The target is an outer membrane beta-barrel protein from a Bdellovibrionales bacterium.

Target sequence: MKNLILCAILIFGGLTVNAQEMAVTGGMQTTDVDTDMSGVDLSSGTGFYGGVLGFIEAGDGNYFRSGALISMRSFESNLAGGITYKAELTGIDIPLTYLMMFSENAGVYGGLKLGLNVYEGCSVSGSSLPCIDPDATGMYYSASVGGHFRFVPNFGVEVEFNLGLSEIADDVDYKSSLAAGLVYLF

Starting minibinder sequence: NDLELLLPGSSPIAVQAARHYAYIIDILRERLEEAEKEGDEEEAEMTRFMIEVLEAKLEAVREFLRRKQ

Folding the sequences together gives this model.
Amino acid sequence: MKNLILCAILIFGGLTVNAQEMAVTGGMQTTDVDTDMSGVDLSSGTGFYGGVLGFIEAGDGNYFRSGALISMRSFESNLAGGITYKAELTGIDIPLTYLMMFSENAGVYGGLKLGLNVYEGCSVSGSSLPCIDPDATGMYYSASVGGHFRFVPNFGVEVEFNLGLSEIADDVDYKSSLAAGLVYLF
Amino acid sequence: NDLELLLPGSSPIAVQAARHYAYIIDILRERLEEAEKEGDEEEAEMTRFMIEVLEAKLEAVREFLRRKQ
Repeated sequence: MKNLILCAILIFGGLTVNAQEMAVTGGMQTTDVDTDMSGVDLSSGTGFYGGVLGFIEAGDGNYFRSGALISMRSFESNLAGGITYKAELTGIDIPLTYLMMFSENAGVYGGLKLGLNVYEGCSVSGSSLPCIDPDATGMYYSASVGGHFRFVPNFGVEVEFNLGLSEIADDVDYKSSLAAGLVYLF
Repeated sequence: NDLELLLPGSSPIAVQAARHYAYIIDILRERLEEAEKEGDEEEAEMTRFMIEVLEAKLEAVREFLRRKQ
């Protein structure tokens, strides 16, 4: 316990010393999934994210880009008769990416994005039968790439593509996610 | 029998799909009986086709659930 607490203090302390910029961000995202459950078709859902990003300078216009984002995701199954099942996942996304700014206004980033599922729910439209919650994984992850663009020094947008590398729920594979949102640096 | 749909370790999304396929099939069987009673062969034929499709989907999901057990 003492060694773990000391390691956490050193990592956190080192992170705070090197941080150059902080940002709040928020936007919309899609989540696309795959399954090998016979007789079941899954499709993408929409959601939102929001939270805090930190940019730690690594020299020459390069940054480590990380943070903690509240992430709301969904995916759907089209059941016959106009009935749609929707799985709903809420969690925390932690980007672990490297940002390369090639001008004052534009850069690209790539790396990993970790997801921690905290809460799961469901809904069904077109039926009076109750829905059954998905069995979400505790953690999921993706390869992440994106663009970072600033209109002014403290305000911009990010667009991001994530390639799923894990399951996201029992018998459901994370396929991909497309995200777009605003970034406010302070 | 749908007892395996309620067992621990069953895929929740597969169970959800099977439950709704069975529900819709029951509705369609009632619709088929009415179409046959009224002599509406065009509606009866369409309804039989829909039941056949959904029964195949339901069996596919049930097979998946059996293999997972």

All structures and outcomes here are computed predictions about the binding interface, not measurements.

The first variant combines Gln16→Arg, Arg19→Thr, Tyr21→Gln and Phe64→Leu, and comes out far behind the starting sequence in the prediction. Beforehand, binder Gln16 and Tyr21 hydrogen-bond to the target backbone at Ile132 and Gly39, respectively, while Arg19 rests on target Ile132 and Phe64 on target Met37 and Asp171. The variant cannot be placed on the target with confidence, and no single mutation can be blamed. The starting sequence remains the parent sequence.

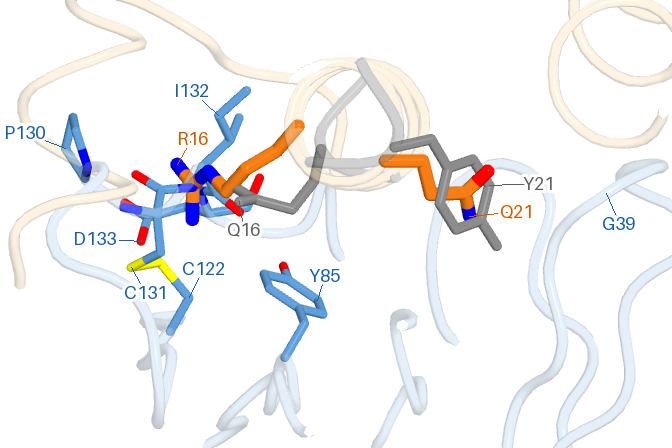
Gln16→Arg and Tyr21→Gln are overlaid on the parent pose near target Gly39, Tyr85 and Ile132, with old side chains gray, new ones orange and target residues blue. These views use one predicted model apiece and draw its polar contacts as dashes; a bond that most other predictions lack is treated as absent in the text.

Ser11→Glu, in a binder loop, also falls far behind. The serine hydrogen-bonds to target Asp171, whereas the glutamate variant has no reliable docked arrangement. A longer, negatively charged side chain probably sacrifices that bond and is repelled by target Asp170 and Asp171.

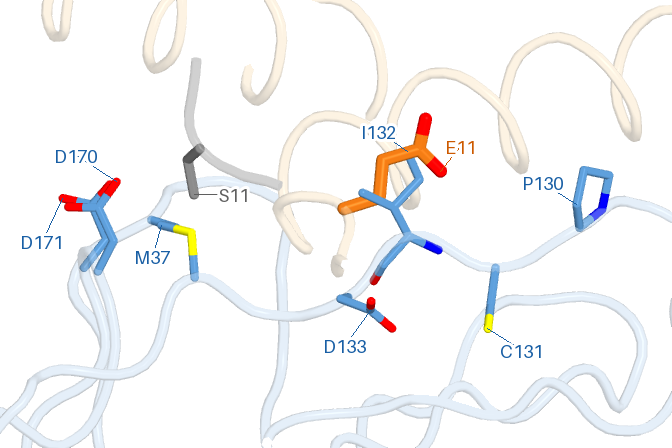
Ser11→Glu is laid onto the parent pose beside target Asp170 and Asp171.

With Phe64→Trp, in the binder's third helix, the prediction is about level, and the parent sequence stays. Tryptophan keeps the contacts with target Met37 and Asp171, reaches Ser38 and hydrogen-bonds to the backbone of Asp36. The larger ring fits, but added contacts need not make a better design.

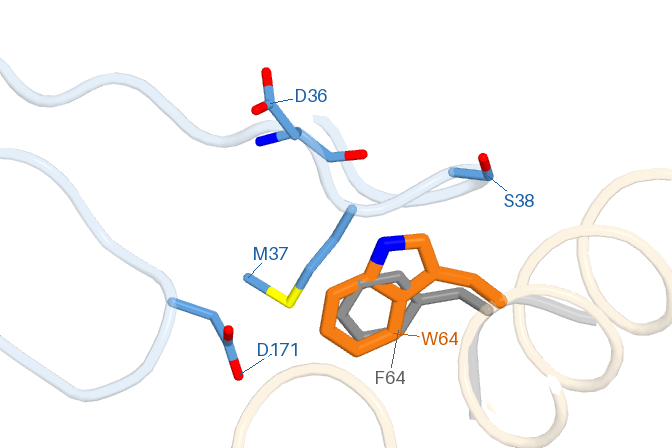
Phe64→Trp is shown with target Asp36, Met37, Ser38 and Asp171.

His20→Val, in the second helix, comes out ahead and enters the parent sequence. Histidine touches target Leu79, Ile83 and Leu129 and hydrogen-bonds to Ser127; valine keeps only Leu79 and Ile83. Meanwhile, binder Gln16 gains a hydrogen bond to the backbone of target Pro130, and binder Tyr23 meets target Ile83. A compact nonpolar side chain seems to suit this hydrophobic patch, and may let its neighbors settle closer.

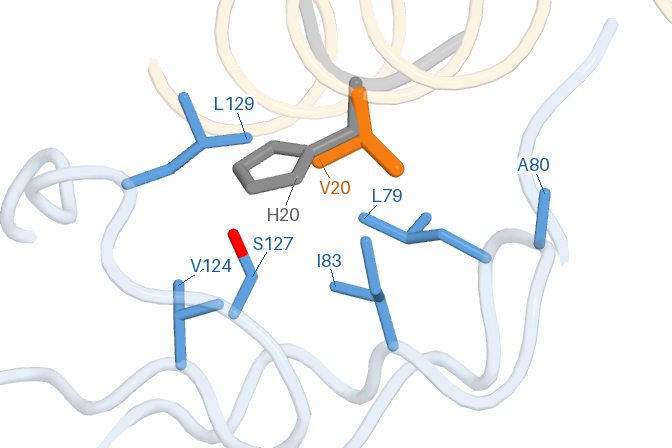
His20→Val appears among target Leu79, Ile83, Ser127 and Leu129.

Ala60→Thr leaves the prediction essentially unchanged and is not kept. Either residue lies against target Ser38, so the added hydroxyl and methyl groups find no new partner. Binder Phe64 loses its contact with target Asp171, at no evident cost.

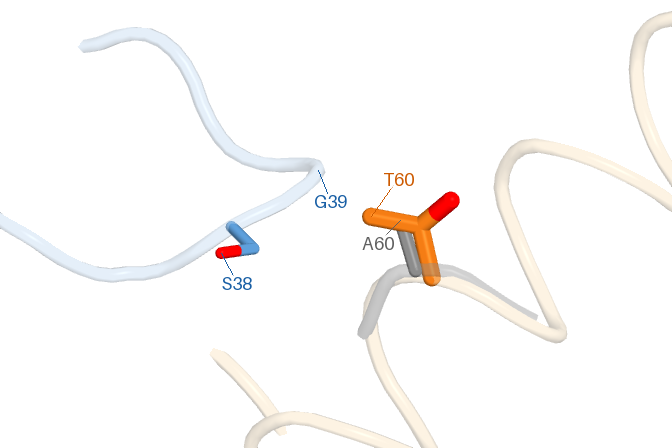
Ala60→Thr is drawn next to target Ser38 and Gly39.

Together, Ser11→Arg, Val20→Tyr, Ala60→Leu and Val61→Thr put the design far behind. In the parent sequence, Ser11 bonds to target Asp171, Val20 meets target Leu79 and Ile83, and Ala60 and Val61 lie against target Ser38 and Gly39. No dependable complex is predicted for the variant. Three of the mutations add considerable bulk, so crowding is plausible, though their effects cannot be separated.

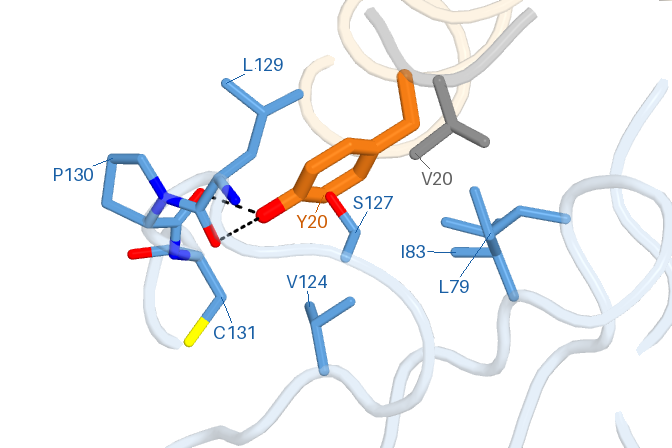
Val20→Tyr is shown among target Leu79, Ile83, Val124 and Leu129.

Ile24→Tyr moves ahead in the prediction and joins Val20 in the parent sequence. Isoleucine contacts target Ala80 and Ile83, while tyrosine covers Ala80 and Gly81. Alanine and glycine leave the target's backbone relatively exposed, and a flat aromatic ring may cover such a surface better than a branched side chain does.

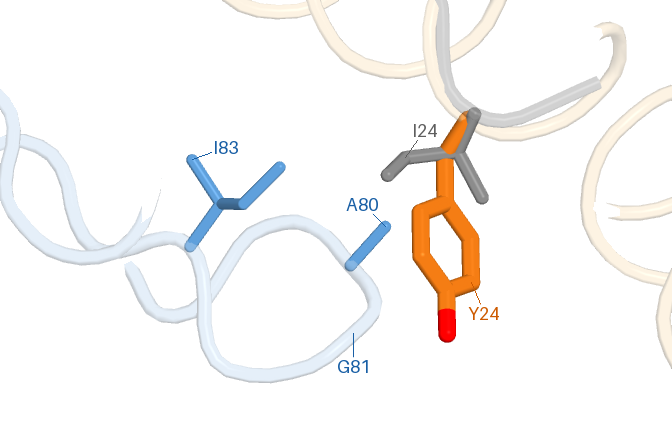
Ile24→Tyr is seen with target Ala80, Gly81 and Ile83.

On its own, Phe64→Leu comes out behind. Leucine still touches target Met37, as phenylalanine does, but binder Lys68 no longer rests against target Asp171. Aromatic rings often pair well with methionine, and the smaller aliphatic group may support this end of the interface less well.

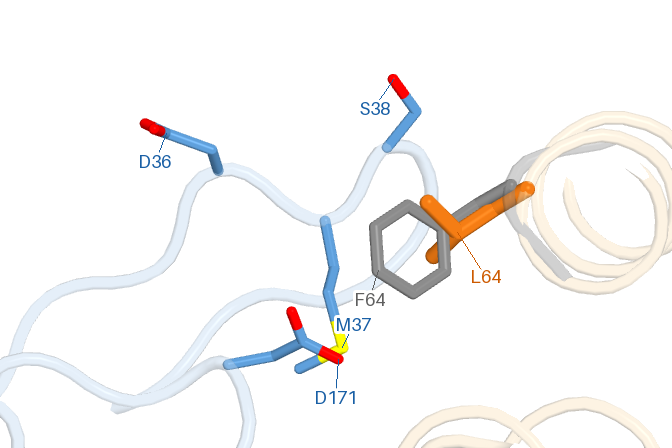
Phe64→Leu is drawn near target Met37 and Asp171.

The Ile13→Val variant roughly ties with the parent sequence, which keeps isoleucine. Both side chains contact target Met37, Tyr85 and Pro134, but the shorter valine no longer reaches Phe75. That contact appears dispensable while the other hydrophobic contacts remain.

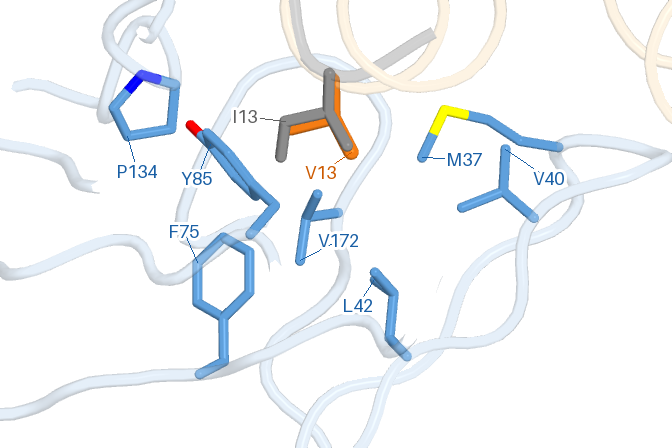
Ile13→Val is shown amid target Met37, Phe75, Tyr85 and Pro134.

Val61→Ala likewise comes out about even and is set aside. Valine's contact with target Gly39 gives way to a hydrogen bond between the backbones of binder Ala61 and target Ser38. A closer approach of the main chains may offset the lost packing.

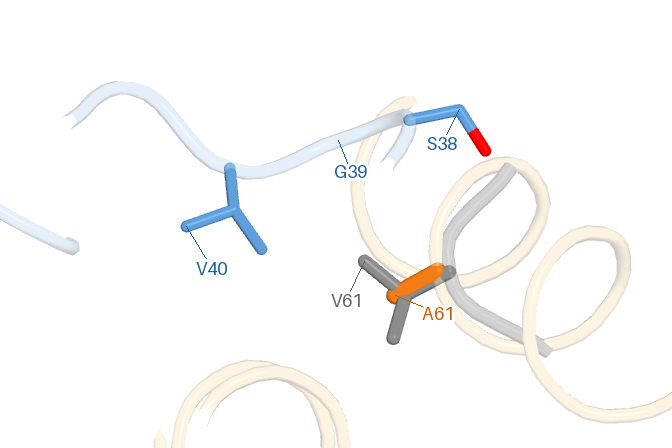
Val61→Ala appears beside target Ser38, Gly39 and Val40.

A variant carrying Pro12→Lys, Gln16→Trp, Arg19→Tyr and Tyr24→Ser lands far behind. In the parent sequence, Pro12 sits on target Pro134 and Asp135, Gln16 bonds to the target backbone at Pro130 and Ile132, Arg19 touches target Ile132, and Tyr24 covers target Ala80 and Gly81. The variant's placement is too uncertain to assign contacts. Tryptophan cannot both donate and accept hydrogen bonds as the glutamine amide does, but that is only one possible cause.

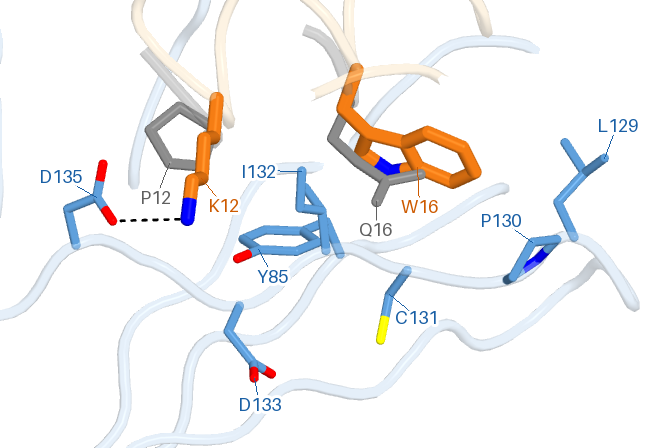
Gln16→Trp and Pro12→Lys are shown with target Tyr85, Pro130, Ile132 and Asp135.

Ser11→Lys, Pro12→Leu, Val15→Leu and Tyr24→Gly, made together, trail by a wide margin. The original residues engage target Asp171, Pro134 and Asp135, Ile132, and Ala80 and Gly81, respectively; their replacements yield no trustworthy arrangement. Lysine might look attractive beside the target's aspartates, but any benefit could be masked by the other changes, such as removing the ring at binder position 24.

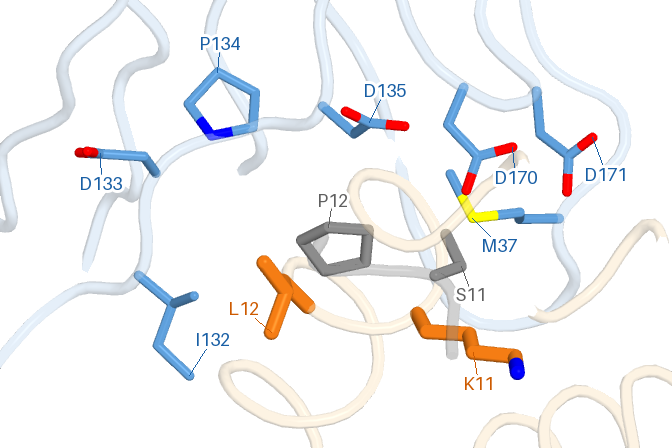
Pro12→Leu and Ser11→Lys are drawn near target Pro134, Asp135, Asp170 and Asp171.

Combining Pro12→Tyr, Arg19→Lys, Lys57→Phe and Ala60→Asp also leaves the design far behind. Binder Lys57 only grazes target Gly39 and Leu79 beforehand, whereas Pro12, Arg19 and Ala60 rest on the target loops around Pro134, Ile132 and Ser38. The prediction does not settle on a binding mode. A bulky ring in place of proline, or a charge pressed against target Ser38, could be responsible, but neither is tested alone.

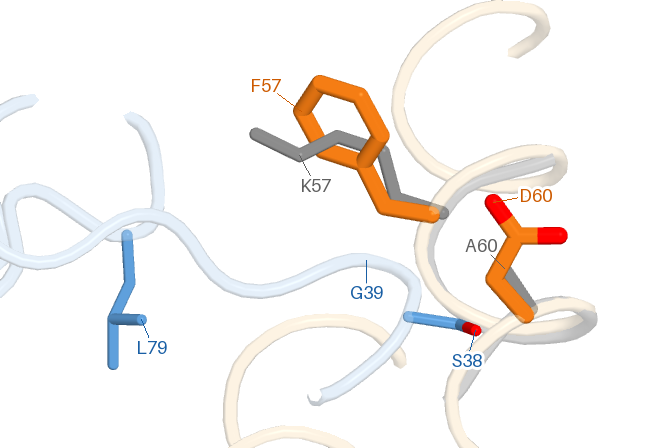
Lys57→Phe and Ala60→Asp are superimposed on the parent pose by target Ser38, Gly39 and Leu79.

Val20→Lys drops far behind in the prediction. Valine nestles against target Leu79 and Ile83, and with lysine the binder can no longer be positioned reliably. The likely cost is burying a long, charged side chain in a hydrophobic patch, consistent with valine's advantage over the more polar histidine.

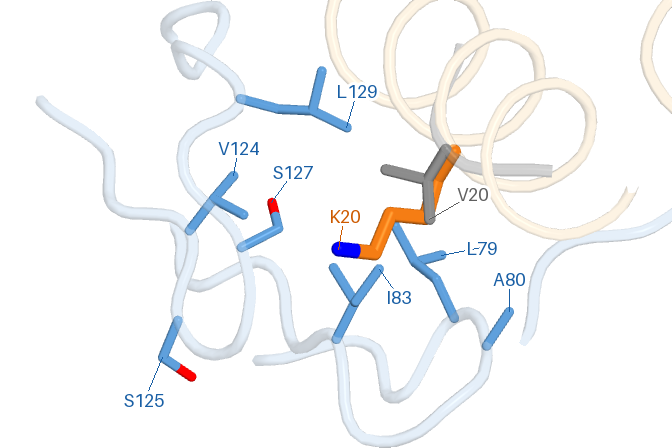
Val20→Lys is overlaid on the parent pose near target Leu79, Ile83 and Leu129.

With Phe64→Asn, the design comes out behind. Asparagine keeps the contact with target Met37 and adds hydrogen bonds to both the backbone and side chain of target Ser38. Such bonds compete with water, and apparently do not make up for the ring. As with leucine, the result suggests a preference for a broad aromatic surface.

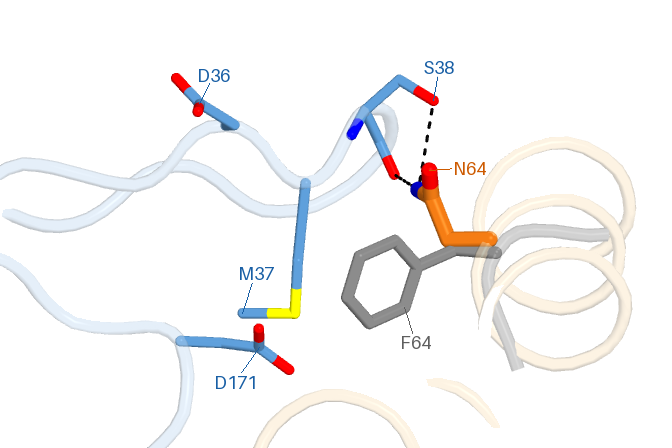
Phe64→Asn is seen alongside target Met37 and Ser38.

Gly9→Ala, Arg19→Thr, Val61→Ala and Phe64→Trp together come out ahead, and all four are kept. Binder position 9 has no consistent target contact before or after, Thr19 gives up arginine's contact with target Ile132, and Ala61 only brushes target Ser38 and Gly39. Trp64 spreads across target Asp36, Met37 and Asp171, where phenylalanine meets only Met37. Elsewhere, binder Ser11 gains a backbone hydrogen bond to target Asp170, while binder Tyr21 and Lys68 lose packing against target Ala80 and Asp171, respectively. Phe64→Trp and Val61→Ala are each neutral alone in earlier parent sequences, so they may cooperate, or the other mutations may contribute. The contacts do not settle which.

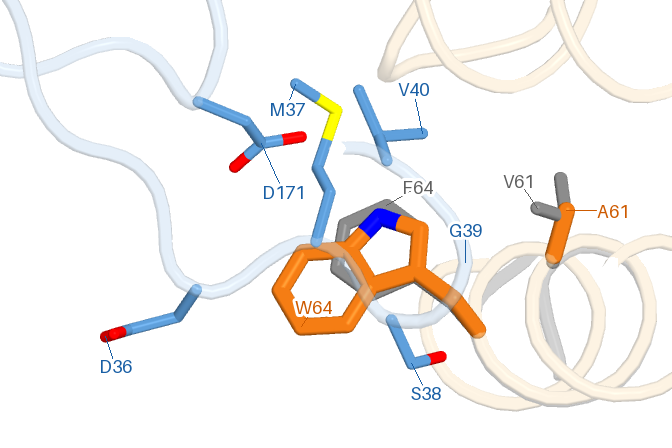
Phe64→Trp and Val61→Ala are shown with target Asp36, Met37, Ser38, Gly39 and Asp171.

This variant is the best overall and comes out far ahead of the starting sequence, with a confidently predicted interface. It carries Gly9→Ala, Arg19→Thr, His20→Val, Ile24→Tyr, Val61→Ala and Phe64→Trp.

Final sequence: NDLELLLPASSPIAVQAATVYAYYIDILRERLEEAEKEGDEEEAEMTRFMIEVLEAKLEAAREWLRRKQ

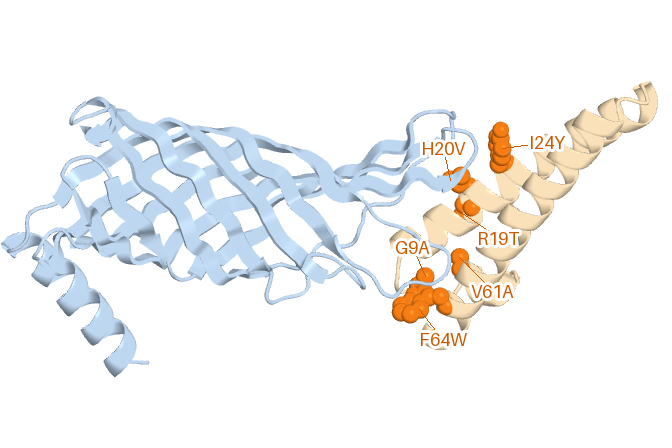
The whole final complex shows the target in pale blue and the binder in pale orange, with side chains that differ from the start as orange spheres.

Against this target, the predictions favor a largely hydrophobic face on the binder's second helix. The clearest preferences are a compact nonpolar residue at position 20, against target Leu79 and Ile83, and tyrosine at 24, over target Ala80 and Gly81. Either isoleucine or valine serves at 13. Binder Pro12, Val15 and Tyr23 extend the packing, while Gln16 and Tyr21 hydrogen-bond to the target backbone, although none of these is tested alone.

Beyond that helix, the predictions favor a small hydrogen-bonding serine at binder position 11, beside target Asp170 and Asp171, and an aromatic ring at 64, against target Met37. Small residues suffice at 60 and 61, and binder Lys68 forms a salt bridge with target Asp171. The predictions disfavor glutamate at 11, lysine at 20, and leucine or asparagine at 64, even when the replacement adds hydrogen bonds.